Target, a bacterial DUF559 domain-containing protein: MANVFNQNKQRILRQNLRNDMPHAEKELWFYLRKNQLGVKFRRQHGIGNYVVDFFCSERKLVIEIDGNSHFSIEAQQYDEARNLFMENLGIKVIRFTNQDVLDNCDNVLLCIKKYI

Starting antibody Fv: VH: QVQLVESGGGVVRPGRSLRLSCAASGFTFSSYNMNWVRQAPGKGLEWVAYIKRGTGDKYYRDSVKGRFTISRDDSKNTLYLQMNSLRTEDTAVYYCARIESEDPDYPDDDEGMAVWGLGTTVTVSS VL: DIVMTQSPLSLSVTPGEPASISCRSSQSSPYRYVRRPPDWYLQKPGHSPQLLITLSRFRASGVPDRFSGSGSGTEYTLKISRVEAEDVGVYYCMQEYGNTYTFGQGTKLEIK

Structure prediction before any mutation:
Amino acid sequence: MANVFNQNKQRILRQNLRNDMPHAEKELWFYLRKNQLGVKFRRQHGIGNYVVDFFCSERKLVIEIDGNSHFSIEAQQYDEARNLFMENLGIKVIRFTNQDVLDNCDNVLLCIKKYI
Amino acid sequence: QVQLVESGGGVVRPGRSLRLSCAASGFTFSSYNMNWVRQAPGKGLEWVAYIKRGTGDKYYRDSVKGRFTISRDDSKNTLYLQMNSLRTEDTAVYYCARIESEDPDYPDDDEGMAVWGLGTTVTVSS
Amino acid sequence: DIVMTQSPLSLSVTPGEPASISCRSSQSSPYRYVRRPPDWYLQKPGHSPQLLITLSRFRASGVPDRFSGSGSGTEYTLKISRVEAEDVGVYYCMQEYGNTYTFGQGTKLEIK
């Protein structure tokens, strides 16, 4: 009984994560692509050994959509090392939630414009 | 010059089959996602089917699923629409259209359909 | 499924005057879908469709700047600042959703 319950709960959780994760990043990309803000953004871009959600090289700006939780100590150490690496390269990192993008995309874009 | 030319339309009775072709020229066909769009006489535009470059993933409007098959042959620069079990409501001009992509880093980013063929007419009547 | 509803379904415009066509999307699913801004097409009498606007705001190559698009969320508008005789035809909005596509029912523009 416990295994059946846990399997169903995990399946529902995976469906919810799939439905949420692609939506916010994909939706913001529709407003960043084609130099819409006057600068070129790239998505899923590599900087050193890290991959960031969005990057503008001209402005040294990273945009992250915080839809994933990192619960392990290893994940937290990775995020801290990542943040320090970006800061040492002079890269600004700004962060938004999935909710910010899905419900308040105009405000997200206004905030991004302050850094470009 | 960039061009799309449809062929294979005709007059058929309900329940029969037709295969439409769309010959592409003047561009690297294998680099583009493609659509079929139809228009019944006196009616508006209606999307029919979509095929991705590379993977060849296929998507259909609900009313044609199981009856129509979109396909491509990149070596022949040709898009196809196999139409089985045709119905009178499938009567239309059928267009192929190229989905634009400007950024080679993101070839699946959809920039709209700027290149259309002239269409081929399919008439399904008793 | 997405339904694209255009308003008005027909327009009769004096040359030189502005025109405005709206497009509203609706969804039957309880889950929020990604809202790609729609594209706009013009089909002139006897011709294949032509792309006017992509992503609700970008003019396609060769499209005059008297055409503009705007909107957000589920409501979008195509504007023609000064209608010319060559603008006669049927205008369609179109939304991509989940690798499927849906056209509005069309808006016929005529000259008075």

The site had a basic side, formed by target Arg33, Lys34 and Lys40 in loops and Arg42 and Arg43 on a strand, and a helical side that included target His23, Glu27, Trp29, Phe30 and Leu102. The acidic heavy CDR-H3 faced the basic side, light CDR-L1 lay against the helices, and light CDR-L2 met the loop around target Lys34.

Every structure and binding outcome here was predicted, and none was measured. Antibody residues are labelled heavy or light, and numbering is sequential along each chain.

## Candidate 1: heavy 111 and light 32

With heavy E111D and light R32S, computed binding went up. The shorter heavy Asp111 in CDR-H3 kept the salt bridges to target Arg33 and Lys34 but stopped packing against the lysine. In CDR-L1, light Arg32 had engaged target His23, Glu27 and Leu102, whereas serine only grazed the histidine. Meanwhile, light Pro30 and Tyr31 settled against target Leu102, and the tyrosine hydrogen-bonded to target Asp103. That rearrangement may have outweighed the losses, though neither substitution was tested alone. Both were carried forward in the incumbent.

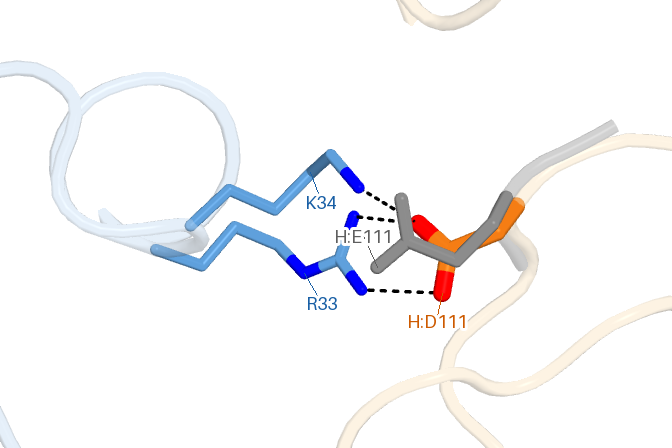
Heavy E111D, with the old side chain in gray, the new one in orange, and target Arg33 and Lys34 in blue. Here and below, any dashes link polar atoms that lie close in one sampled model; the text goes by what most predictions agree on, which may be fewer bonds.

## Candidate 2: heavy 103

Heavy D103K scored far below the incumbent. This CDR-H3 aspartate had formed a salt bridge with target Lys40, and lysine put two positive charges close together. Salt bridges from heavy Glu102 to target Lys34 and from heavy Asp109 to target Arg43 also disappeared, although heavy Asp108 gained one to target Lys26. The repulsion probably unsettled the wider loop.

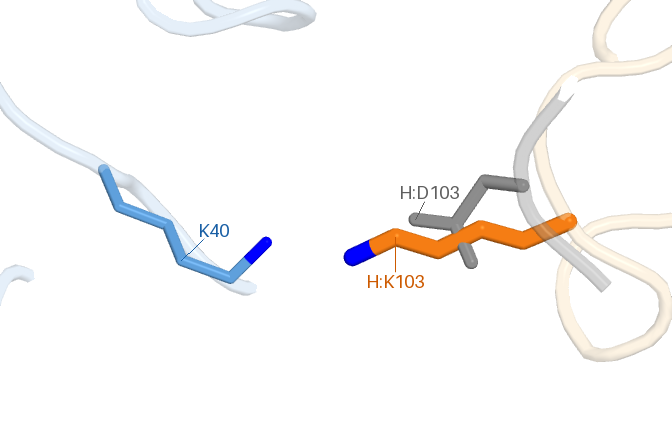
Heavy D103K beside target Lys40, with the old binder laid onto the new pose.

## Candidate 3: light 96

Light E96G left computed binding essentially unchanged. Neither glutamate nor glycine made a lasting target contact from this CDR-L3 position, which presumably explains the indifference. The substitution was not kept.

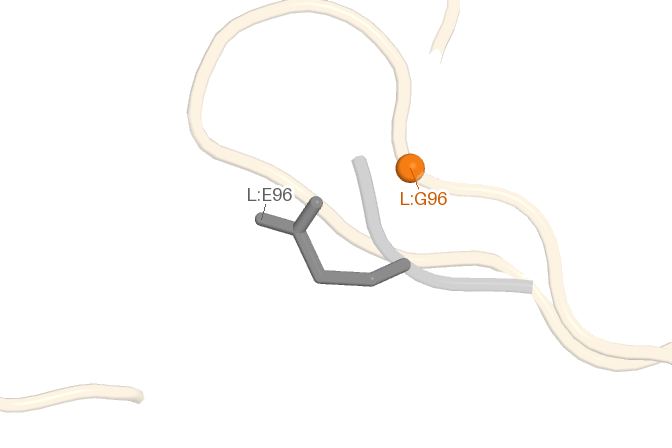
Light E96G, with no target residue near enough to draw.

## Candidate 4: light 34 and 35

The modelled interaction got much weaker with light V34W and R35L in CDR-L1. Light Val34 had rested against target His23, Lys26 and Phe30, but tryptophan reached only the histidine. Light Arg35 had made a salt bridge to target Glu27 and a hydrogen bond to the backbone of target Leu102, neither of which leucine's side chain can supply. The pose shifted. Excess bulk, the missing arginine or both could have been responsible.

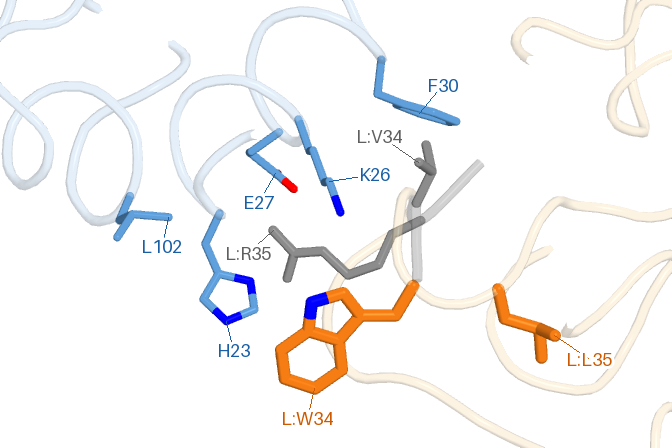
Light V34W and R35L among target His23, Lys26, Glu27, Phe30 and Leu102.

## Candidate 5: heavy 106 and light 31

Computed binding went down sharply with heavy Y106F and light Y31F. Heavy Tyr106 in CDR-H3 had lain against target Trp29 and Arg43, hydrogen-bonding to the arginine's backbone. Light Tyr31 had covered target Leu102 and Asp103, with a hydrogen bond to the latter. Phenylalanine keeps the ring and removes the hydroxyl, so lost hydrogen bonding is a plausible cause. However, the candidate could not be placed reliably on the target, leaving its contacts unknown.

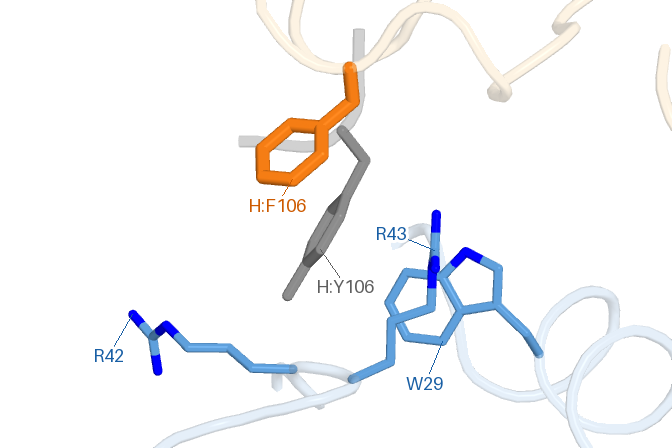
Heavy Y106F laid onto the earlier design's pose, near target Trp29, Arg42 and Arg43.

## Candidate 6: heavy 103 and light 33

Heavy D103G with light Y33F scored below the incumbent. Glycine gave up the salt bridge to target Lys40, while heavy Glu102 switched from target Lys34 to Arg33 and heavy Asp109 lost its bridge to that arginine. Light Tyr33 in CDR-L1 had only brushed target His23, and the phenylalanine gained a hydrogen bond to it through its own backbone. The missing acid seems the likelier cause, given candidate 2, but it was not isolated.

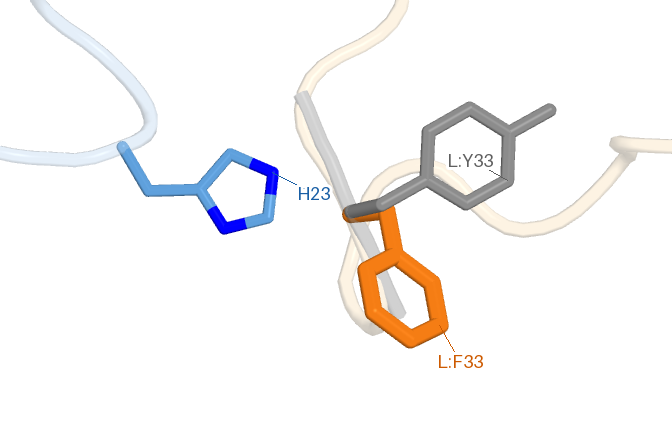
Light Y33F beside target His23, with the old binder superposed on the new pose.

## Candidate 7: heavy 106, light 57 and 58

Heavy Y106D, light R57K and light F58T together made the modelled interaction weaker. The aspartate formed a salt bridge with target Arg43 in place of the tyrosine's packing and hydrogen bond. In CDR-L2, light Arg57 had hydrogen-bonded to target Gln36 and light Phe58 had leaned on target Lys34 and Gln36. Neither replacement held a steady contact, and the antibody adopted a different pose.

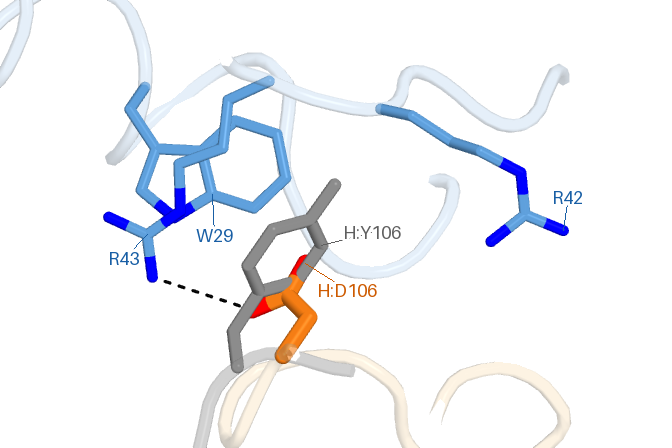
Heavy Y106D with target Trp29, Arg42 and Arg43.

## Candidate 8: light 58

On its own, light F58T scored about level with the incumbent and was not adopted. Threonine only skimmed target Lys34 and Gln36, and light Arg57 lost its hydrogen bond. Perhaps in compensation, heavy Asp111 packed against target Lys34, and light Ser72 in the framework hydrogen-bonded to target Asp106. This suggests that candidate 7 suffered from its other substitutions, most plausibly heavy Y106D, or from the combination.

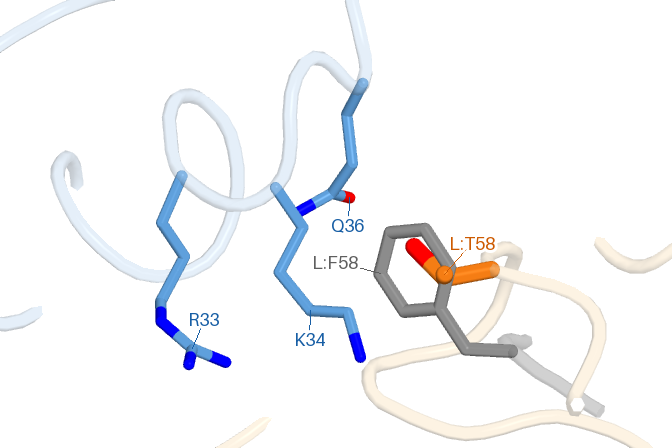
Light F58T near target Arg33, Lys34 and Gln36.

## Candidate 9: heavy 106 and 109

Heavy Y106T and D109E sent computed binding far down. Threonine retained none of the tyrosine's contacts with target Trp29 and Arg43. Heavy Glu109 preserved the aspartate's hydrogen bond to target Trp29 and its packing and salt bridge with target Arg33, but lost the bridge to target Arg43. CDR-H3 thus loosened its hold on that strand arginine at both positions, which may explain the size of the drop.

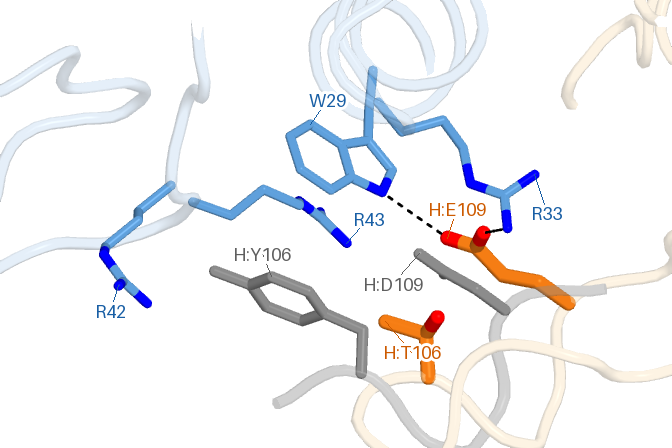
Heavy D109E and Y106T with target Trp29, Arg33, Arg42 and Arg43.

## Candidate 10: light 31, 32 and 34

The modelled interaction got stronger with light Y31L, S32R and V34A. Light Ala34 kept valine's packing against target His23, Lys26 and Phe30 and added target Glu27, as though a smaller side chain let CDR-L1 sit closer to the helix. Light Leu31 gave up the tyrosine's contacts with target Leu102 and Asp103 and merely brushed target His23. The restored light Arg32, like the serine before it, did no more than that. The contacts do not fully explain the gain, and no single substitution can take the credit. All three joined heavy Asp111 in the new incumbent.

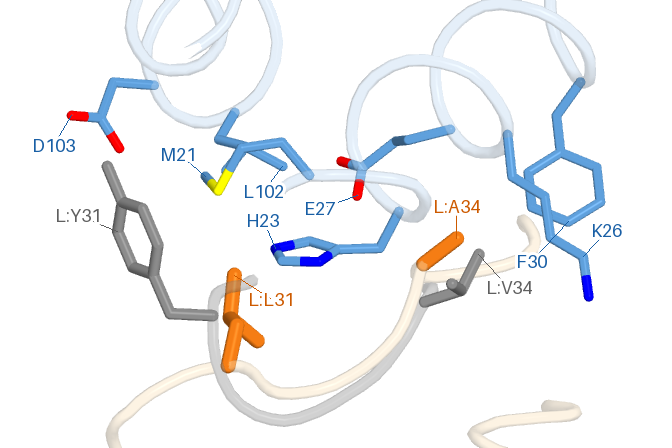
Light V34A and Y31L among target residues including His23, Lys26, Glu27, Phe30 and Leu102.

## Candidate 11: light 31, 32 and 35

Light L31Y, R32S and R35S scored far below the new incumbent. Light Tyr31 and Ser32 made more contact than the residues they replaced, the former with target Glu27 and Leu102 and the latter with target Glu27, Phe30 and Tyr31. Light Ser35, however, lost all of the arginine's links to target Glu27 and Leu102. The pose moved, and CDR-H3 lost salt bridges to target Lys34, Lys40 and Arg42. Because the previous incumbent had also carried light Tyr31 and Ser32, suspicion falls mainly on light R35S.

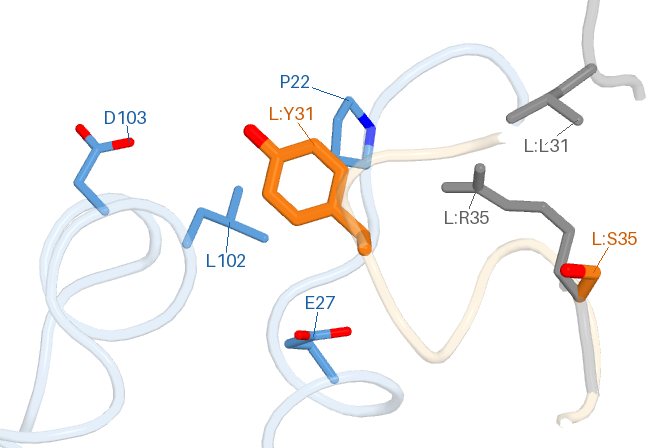
Light L31Y and R35S near target Pro22, Glu27, Leu102 and Asp103, with the old binder laid onto the new pose.

## Candidate 12: light 35, 37 and 60

Computed binding went down steeply with light R35W, P37Q and A60L. Tryptophan replaced none of the arginine's interactions with target Glu27 and Leu102. Light Pro37 in CDR-L1 had nestled against target Phe30 and Tyr31, a good aromatic setting for a proline ring, whereas glutamine scarcely reached the tyrosine. Light position 60 in CDR-L2 had no stable contact before or after, so the CDR-L1 substitutions more likely caused the drop and the accompanying shift in pose.

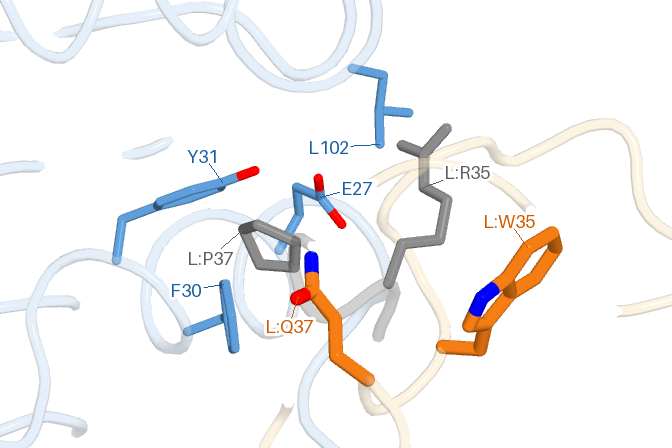
Light R35W and P37Q with target Glu27, Phe30, Tyr31 and Leu102.

## Candidate 13: heavy 106, light 35 and 100

With heavy Y106E, light R35W and light T100R, the modelled interaction got far weaker. Heavy Tyr106 had packed against target Trp29, Arg42 and Arg43, and light Arg35 had linked target Glu27 and Leu102. Light Thr100 in CDR-L3 had made no consistent contact. No dependable pose emerged, so it is only an inference that losing anchors on both sides of the site did the damage.

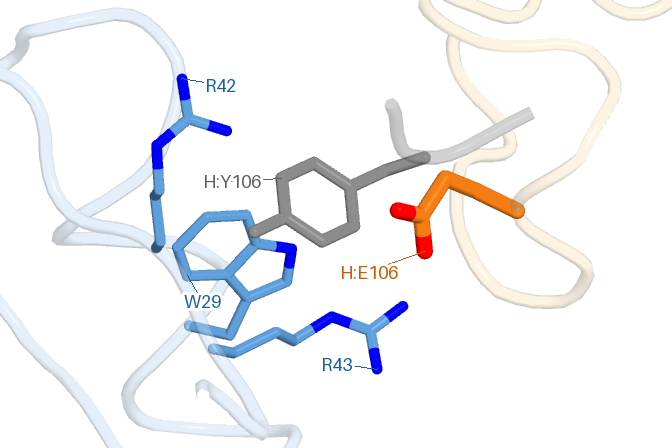
Heavy Y106E superposed on the earlier design's pose, beside target Trp29, Arg42 and Arg43.

## Candidate 14: light 58

Light F58I scored above the incumbent and was kept. Isoleucine packed against target Lys34 and Gln36, as phenylalanine had. Nearby, light Leu55 gained packing with target Phe30 and Arg33, and heavy Asp111 with target Lys34, although heavy Asp109 no longer packed against target Trp29. A compact hydrophobic side chain may have let its neighbours approach while still filling space that threonine could not.

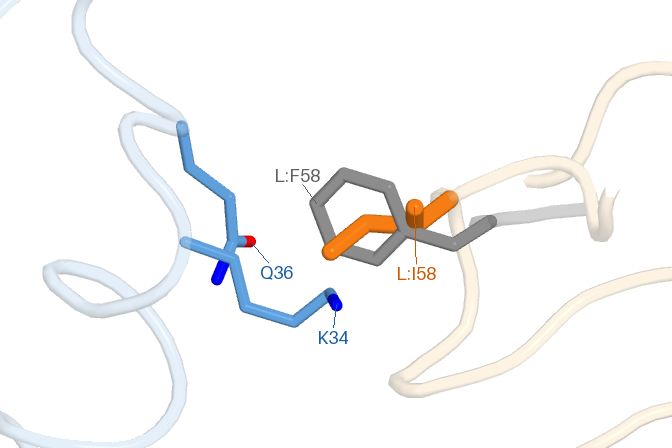
Light F58I against target Lys34 and Gln36.

## The best design and what the target favored

Candidate 14 was the best of the series and scored far above the start, with a confidently predicted interface. It differed from the start by heavy E111D and light Y31L, V34A and F58I.

Its sequence: VH: QVQLVESGGGVVRPGRSLRLSCAASGFTFSSYNMNWVRQAPGKGLEWVAYIKRGTGDKYYRDSVKGRFTISRDDSKNTLYLQMNSLRTEDTAVYYCARIESEDPDYPDDDDGMAVWGLGTTVTVSS VL: DIVMTQSPLSLSVTPGEPASISCRSSQSSPLRYARRPPDWYLQKPGHSPQLLITLSRIRASGVPDRFSGSGSGTEYTLKISRVEAEDVGVYYCMQEYGNTYTFGQGTKLEIK

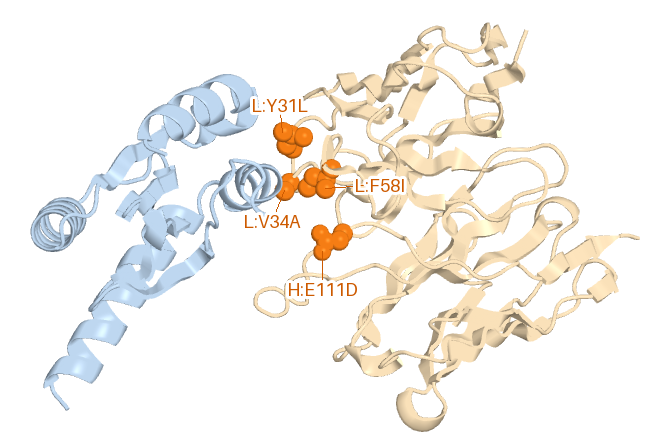
The whole final complex, with the target in pale blue, the binder in pale orange and the side chains that differ from the start as orange spheres.

On the basic side, the predictions favored an acidic CDR-H3: heavy Glu102 paired with target Lys34, heavy Asp103 with target Lys40, heavy Asp105 with target Arg42, and heavy Asp109 and Asp111 with target Arg33. They also favored heavy Tyr106, offering both a ring and a hydrogen bond at target Trp29 and Arg43.

On the helical side, they favored light Arg35 spanning target Glu27 and the Leu102 backbone, a small residue at light 34, and light Pro37 against target Phe30 and Tyr31. Light 58 did best with a medium-sized aliphatic side chain.

The clearest thing to avoid was positive charge at heavy 103. Bulk at light 34 and every replacement of heavy Tyr106 or light Arg35 also went with weaker predicted binding, though these always came alongside other substitutions.